The target is a cyanobacterial mRNA interferase toxin of the RelE/StbE family, part of a type II toxin-antitoxin system. The site is a largely helical surface with an adjoining strand, and the binder is an 87-residue minibinder.

Target sequence: MSYEIGFKPSALKEIRKLDEFTRQGIISEIELLADNPRPDGCKKLKGESNLYRIRVLGNYRVVYEIQDRKLIVTVVKVGHRRDVYR

Starting binder sequence: DENVDLAERIIEVLKQNDSLESRRALRAVKIKLRLLTVEGVTPEQAKSVMRSVKRLLENHVKTVDDPEYVRKLREKIVEIEELLASQ

Backbone model:
């Protein structure tokens, strides 16, 4: 059973601005969320229900929402750790 | 849009094999299609995305055994090469 992967338009624009190496690493990790939306090392974020983040390439973060009833993961923000929570 | 049209045709080929590797390739190409369709994409960014699709297909061909499927994947790789050369 797998989840559909969606994106907020702003998250796509953030991914597009990354260099090719970083972008490919982030896409690879996002793709895996379809099979396991809560991988080892993910963190549920406070203040918002169903928002999670994963770490990619050490210093990058992907923030996403999980809707288990619909089997949807929506990527809401992508960026360097210093920028992504702003 | 020639990049979007080709990416959609690639997606249809990837659906024809039901292995784990084909499902992963399909999801990755769908994400790359989203990058081609977001507002403000430049021709340079679109070419970069299509180069990454080509690389993805080249790697994927090595993971599958079905000769007819491999033939279709290689045809798409050639189509990407032609598209990139045409600017």
């Amino acid at each position: 059973m797998s989840y559909e992967i969606g994106f907020k338009p702003s998250a796509l624009k953030e991914i597009r601005k990354l260099d090719e190496f970083t972008r490919q690493g982030i896409i690879s990790e996002i793709e895996l969320l379809a099979d396991n939306p809560r991988p080892d090392g993910c963190k549920k974020l406070k203040g918002e229900s169903n928002l999670y983040r994963i770490r990619v390439l050490g210093n990058y973060r992907v923030v996403y929402e999980i809707q288990d009833r619909k089997l949807i993961v929506t990527v809401v923000k992508v960026g360097h750790r210093r920028d992504v929570y702003r | 849009d020639e990049n979007v049209d080709l990416a959609e045709r690639i997606i249809e080929v990837l659906k024809q094999n039901d292995s784990l590797e084909s499902r992963r390739a399909l999801r990755a190409v769908k994400i790359k299609l989203r990058l081609l369709t977001v507002e403000g994409v430049t021709p340079e960014q679109a070419k970069s995305v299509m180069r990454s699709v080509k690389r993805l297909l080249e790697n994927h061909v090595k993971t599958v055994d079905d000769p007819e499927y491999v033939r279709k994947l290689r045809e798409k790789i050639v189509e990407i090469e032609e598209l990139l050369a045409s600017q």

All structures and binding outcomes here are computed predictions, not experimental measurements. Each candidate carries replacements made in the running best, initially the starting binder. Replaced residues always belong to the binder, and their contact partners to the target.

## Candidate 1

I31V and L35V shorten two residues in the binder's second helix. Ile31 rests against the target's Phe7, Ile27 and Glu31, and Leu35 against Leu12 and Ile15. The variant is predicted to bind far less strongly than the running best and is dropped. No reliable binding arrangement emerges. One or both valines may be too short to fill this hydrophobic patch.

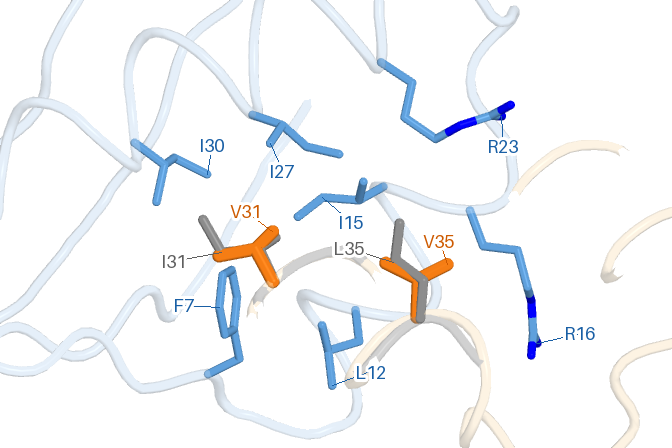
I31V and L35V laid onto the earlier pose near target Phe7, Leu12, Ile15 and Ile27, with old side chains gray, new ones orange and target residues blue. The close-ups each come from a single predicted structure, whose polar contacts are dashed; the text goes by what most predictions agree on, which may be fewer bonds.

## Candidate 2

E39S replaces a loop glutamate that pairs with the target's Lys13 and hydrogen-bonds through its backbone to Arg16. V49I enlarges a third-helix valine with no lasting contact. Judged against the running best, the variant's predicted hold is much firmer, and both replacements are kept. Ser39 hydrogen-bonds to Lys13 and retains the backbone bond, while Ile49 reaches Arg16. The binder's Leu35 gains a backbone bond to Arg16, and its Val38 meets Pro9. A closer fit around Arg16 may be responsible.

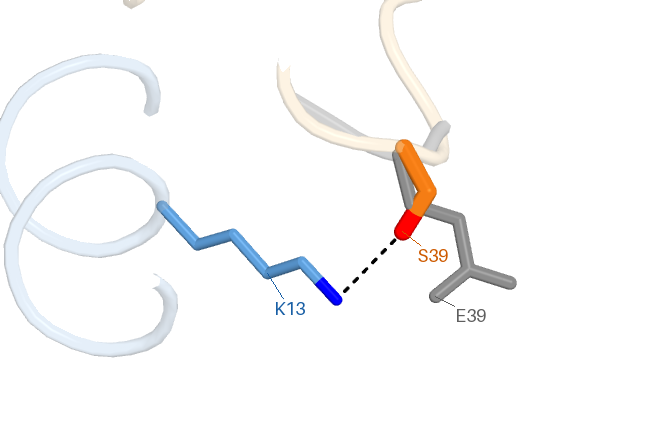
E39S beside target Lys13.

## Candidate 3

A28K and R34A alter the second helix, where Ala28 grazes the target's Ile27, and Arg34 lies against Phe7 and Leu12 and hydrogen-bonds to the Ile5 backbone. Of the two designs, the better predicted binder is the variant, which becomes the running best. Lys28 stretches across Ile27, Ser28 and Glu31, whereas Ala34 keeps only Leu12. The lysine's added packing may outweigh the arginine's lost contacts, although neither replacement is tested alone.

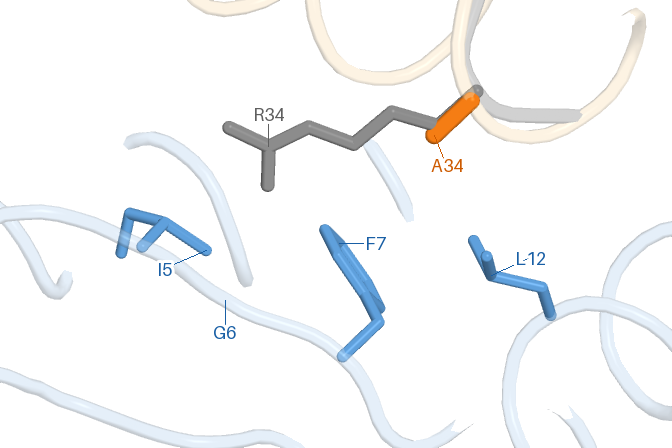
R34A near target Ile5, Phe7 and Leu12.

## Candidate 4

R24S and R27V remove two second-helix arginines. Both touch the target's Glu31, and Arg27 also meets Ala34 and forms salt bridges with Glu31 and Asp35. Versus the running best, the variant is predicted to bind far worse and is discarded. The model cannot place it with confidence. Losing positive charge opposite this acidic patch is a likely cause.

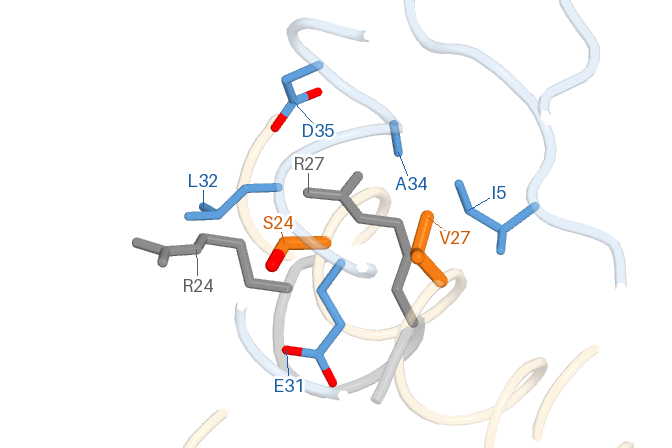
R24S and R27V near target Glu31, Ala34 and Asp35.

## Candidate 5

L35W and V38Q change the second helix and the following loop. Leu35 contacts the target's Leu12, Ile15 and Arg16, and Val38 contacts Pro9, Leu12 and Lys13; both backbones bond to Arg16. Introducing the pair sharply decreases predicted affinity, so it is not kept. The bound position becomes uncertain. Tryptophan may crowd the site, and polar glutamine may suit the surface around Leu12 poorly.

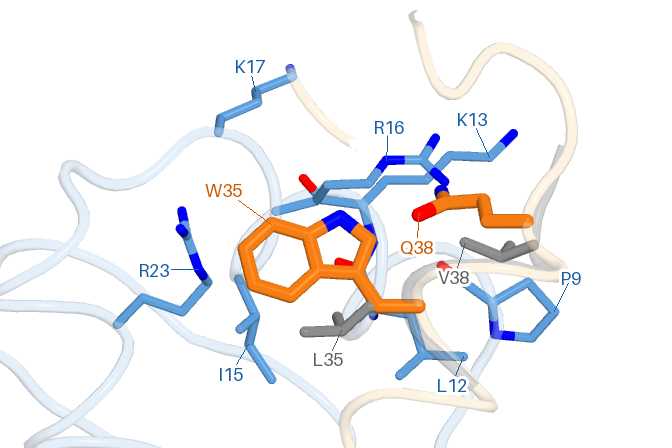
L35W and V38Q laid onto the earlier pose near target Pro9, Leu12, Ile15 and Arg16.

## Candidate 6

V41M in the loop and I49E in the third helix replace two residues lying against the target's Arg16. The variant is predicted to bind about as strongly as the running best, which stays. Met41 still touches Arg16, while Glu49 forms a salt bridge with Arg23 and a hydrogen bond to Gln24. These gains may be offset by the loss of the binder's Leu35 and Val38 backbone bonds to Arg16.

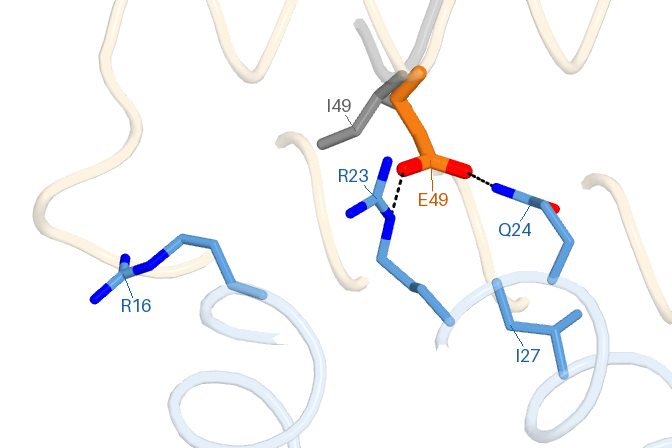
I49E among target Arg16, Arg23 and Gln24.

## Candidate 7

V38F and Q45W introduce aromatic rings. Val38 sits against the target's Pro9, Leu12 and Lys13, and Gln45, in the third helix, against Arg16. Judged against the running best, the modelled hold is looser, and the pair is dropped. Phe38 loses Pro9 and the backbone bond to Arg16, while Trp45 touches Ile15, Arg16 and Arg23. The binder shifts, and its Arg27 loses the salt bridge to Glu31, suggesting that the added bulk displaces it.

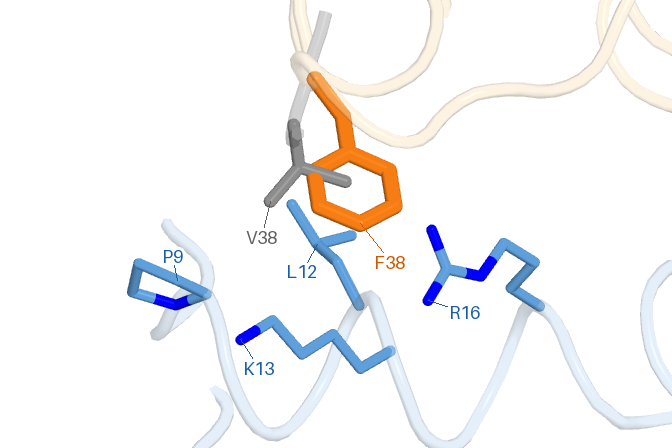
V38F near target Pro9, Leu12, Lys13 and Arg16.

## Candidate 8

S39V and G40D alter adjacent loop residues. Ser39 hydrogen-bonds to the target's Lys13 and, through its backbone, to Arg16, which Gly40 just brushes. The running best is by far the better predicted binder and is retained. Val39 keeps only the backbone bond. Asp40 pairs with Lys13, but the binder's Leu35 backbone bond and Ile49 contact with Arg16 disappear, as does its Ser48 bond to Arg23. The loop may need a small residue or glycine's flexibility here.

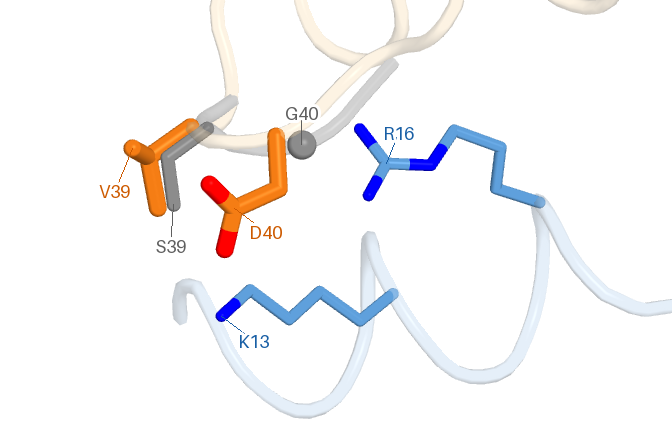
S39V and G40D beside target Lys13 and Arg16.

## Candidate 9

K30G replaces a second-helix lysine with no persistent target contact, and Q45H a glutamine resting on the target's Arg16. Versus the running best, the variant is expected to bind far worse and is set aside. No dependable complex is obtained. Glycine may destabilize the helix, or histidine may fit poorly beside Arg16.

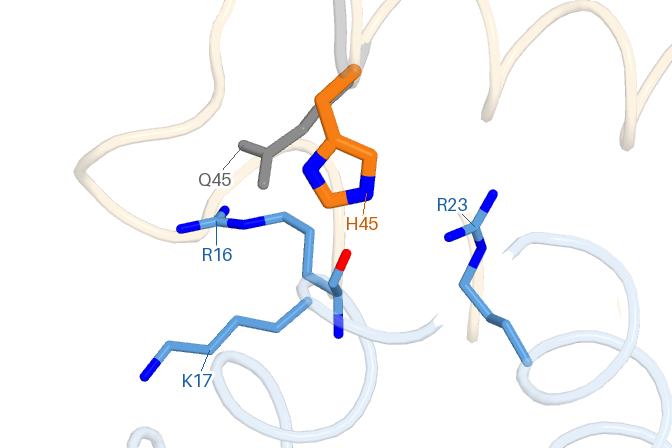
Q45H laid onto the earlier pose near target Arg16, Lys17 and Arg23.

## Candidate 10

A34P changes a second-helix alanine touching the target's Leu12, and Q45A trims the glutamine against Arg16. Introducing them greatly decreases computed affinity, and neither is kept. Both new residues retain those partners, so the contacts do not explain the result. Proline lacks the amide hydrogen that helices use for bonding and may distort this one.

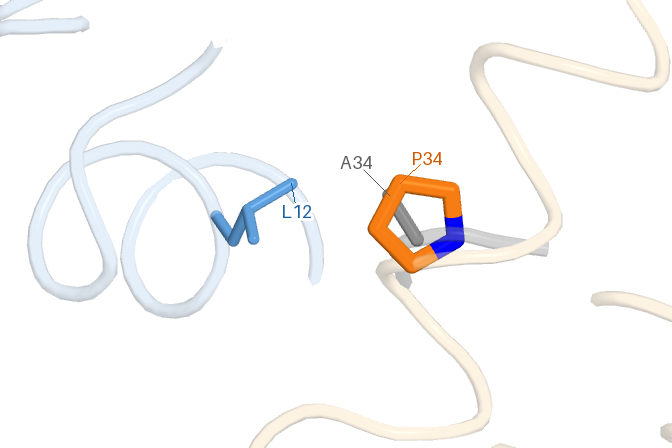
A34P beside target Leu12.

## Candidate 11

R24S and V38F are now combined. Arg24 lies on the target's Glu31, and Val38 on Pro9, Leu12 and Lys13. The variant is predicted to bind less strongly than the running best and is dropped. Ser24 hydrogen-bonds to Glu31, and Phe38 keeps the valine's partners and adds packing on Arg16, but the binder's Ser39 loses Lys13. Both Phe38 variants fall short, hinting that the ring is too large for this loop.

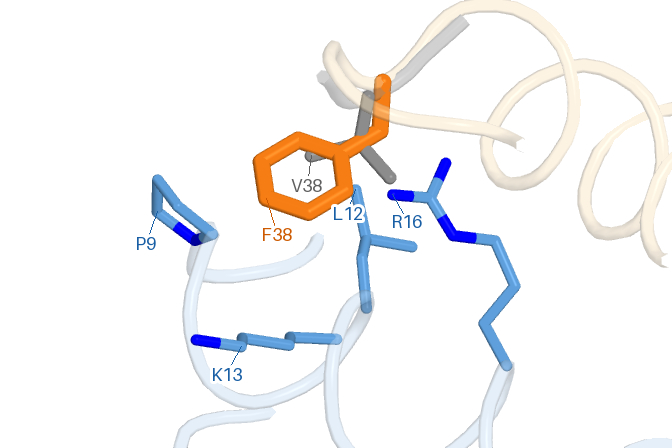
V38F against target Pro9, Leu12, Lys13 and Arg16.

## Candidate 12

R27L and S39I make two polar positions hydrophobic. Arg27 forms salt bridges with the target's Glu31 and Asp35, and Ser39 hydrogen-bonds to Lys13. Judged against the running best, the predicted hold is much looser, and the pair is discarded. Leu27 touches Ile5 instead, Ile39 keeps only its backbone bond to Arg16, and the binder's Arg24 and Lys28 lose contacts. As in candidate 4, removing the charge at position 27 plausibly releases this end of the interface.

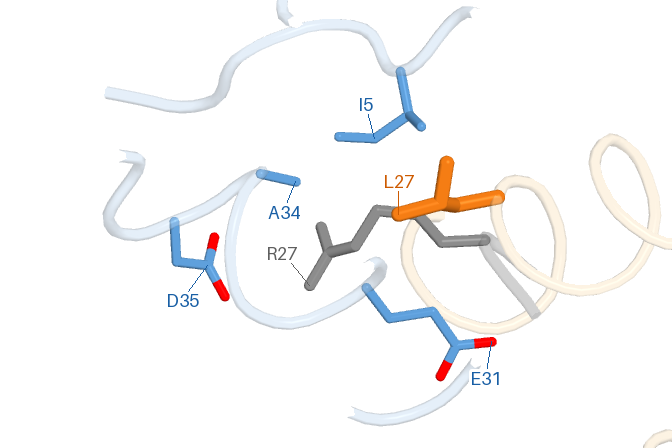
R27L near target Ile5, Glu31, Ala34 and Asp35.

## Candidate 13

L20R and A34E add charges to the second helix, where Leu20 skims the target's Asp35 and Ala34 touches Leu12. Neither the variant nor the running best is the clearly better predicted binder, so the running best stays. Arg20 finds no stable partner, while Glu34 lies against Phe7 and Leu12. Position 34 appears to have room for a longer side chain without benefiting from it.

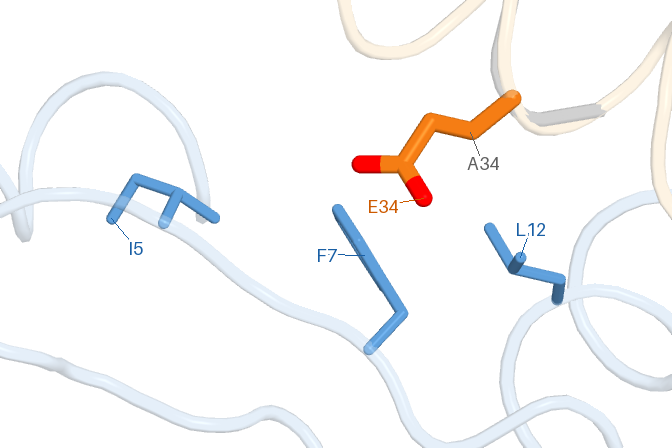
A34E near target Ile5, Phe7 and Leu12.

## Candidate 14

L20K and G40W replace two residues in only glancing contact, Leu20 with the target's Asp35 and Gly40 with Arg16. Versus the running best, the variant is predicted to bind far worse and is dropped. Its placement on the target is unresolved. Position 20 has just tolerated a positive charge, so the likelier cause is tryptophan in place of the loop glycine.

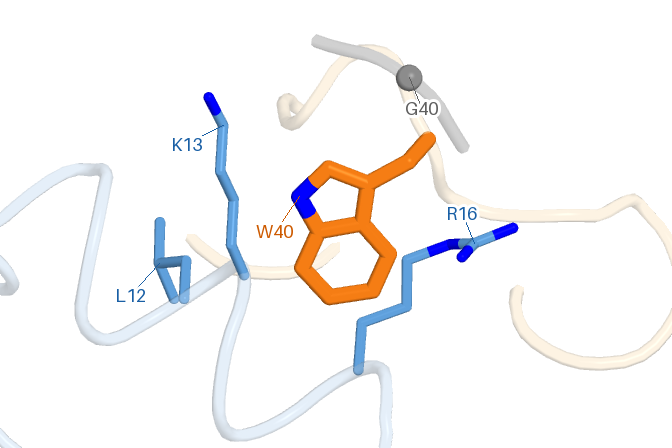
G40W near target Leu12, Lys13 and Arg16.

## Candidate 15

K32Y replaces a second-helix lysine that hydrogen-bonds to the target's Gln24, and V41A shortens a loop valine lying on Arg16. Introducing the pair increases predicted affinity, and the variant becomes the running best. Tyr32 rests on Ile27, and Ala41 still meets Arg16. The binder's Leu35 regains contact with Arg23, while its Gln45 and Ser48 gain hydrogen bonds to Arg16 and Glu20, respectively. The ring may cover Ile27 better, or the alanine may let the third helix settle closer.

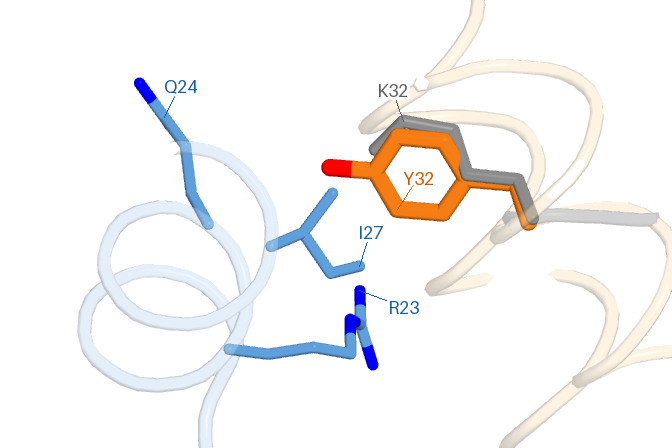
K32Y near target Arg23, Gln24 and Ile27.

## Candidate 16

L35V shortens the leucine contacting the target's Leu12, Ile15, Arg16 and Arg23, and R55Y removes a third-helix salt bridge with Glu20. The variant is predicted to bind about as strongly as the running best, which is retained. Val35 keeps Ile15 and Arg16, Tyr55 has no lasting partner, and the binder's Ser39 loses Lys13. These three interactions thus seem to have some slack. The result also points to I31V in candidate 1, although the surrounding sequence now differs.

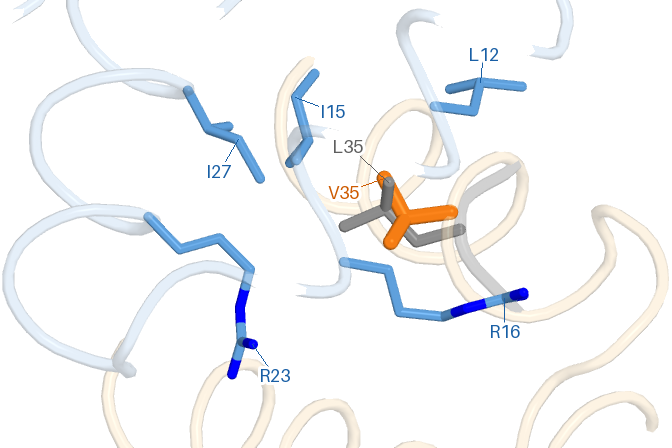
L35V near target Leu12, Ile15, Arg16 and Arg23.

## Candidate 17

L20H and Y32H place histidines in the second helix, where Leu20 grazes the target's Asp35 and Tyr32 covers Ile27. Judged against the running best, the modelled hold is neither firmer nor looser, and the pair is not adopted. Both histidines keep those partners, and the binder's Arg24 gains a salt bridge with Glu31. A smaller ring apparently suffices over Ile27.

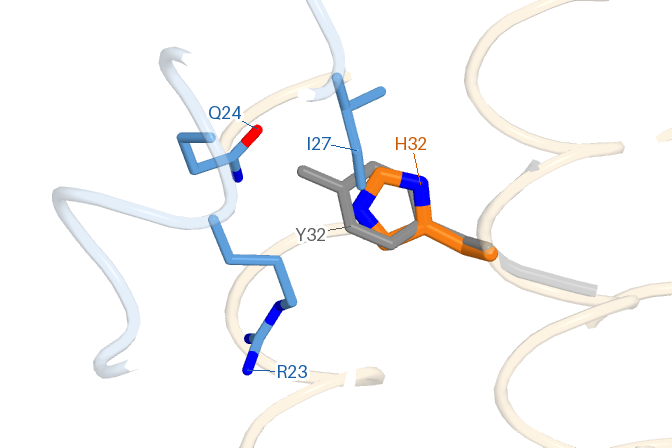
Y32H near target Arg23, Gln24 and Ile27.

## Candidate 18

R23A and R24H replace two second-helix arginines, the first without a regular partner and the second lying on the target's Glu31. The two designs are predicted to bind about equally well, so the running best stays. Ala23 remains out of steady contact, while His24 packs against Glu31 and hydrogen-bonds to it. Neither arginine seems essential with the binder's Arg27 in place.

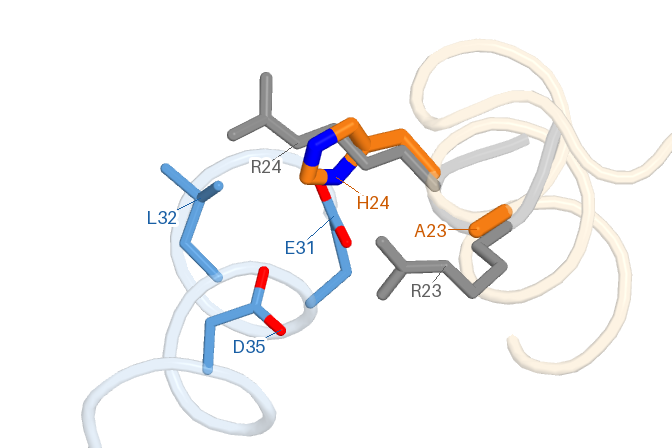
R23A and R24H near target Glu31, Leu32 and Asp35.

## Final design

The overall best is candidate 15, carrying A28K, K32Y, R34A, E39S, V41A and V49I. It is predicted to bind far better than the starting binder, with a confidently modelled interface.

Final binder sequence: DENVDLAERIIEVLKQNDSLESRRALRKVKIYLALLTVSGATPEQAKSIMRSVKRLLENHVKTVDDPEYVRKLREKIVEIEELLASQ

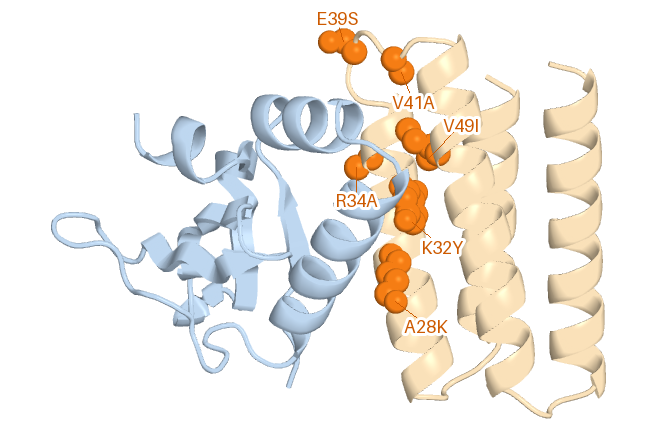
The final complex, with the target pale blue, the binder pale orange and side chains that differ from the start as orange spheres.

## What the target wants

Because replacements come in pairs, individual preferences remain inferences. The predictions favor a second helix with Arg27 facing the target's Glu31 and Asp35, and aliphatic residues on its hydrophobic patch: Ile31 against Phe7 and Ile27, and leucine or valine at 35 against Ile15. Lysine at binder position 28 and a ring at 32 suit the target's Ile27.

Around the target's Lys13 and Arg16, they favor a compact binder loop of Val38, Ser39, Gly40 and Ala41, supported by Gln45 and Ile49 in the third helix, whose polar residues meet the target's Glu20 and Arg23. Binder positions 20, 23, 24, 34 and 55 accept some substitution.

The predictions argue against nonpolar residues at binder position 27, shortening Ile31, bulk at 35, 38 or 40, branched hydrophobic residues at 39, replacing Gly40 or Gln45, and glycine or proline within the second helix.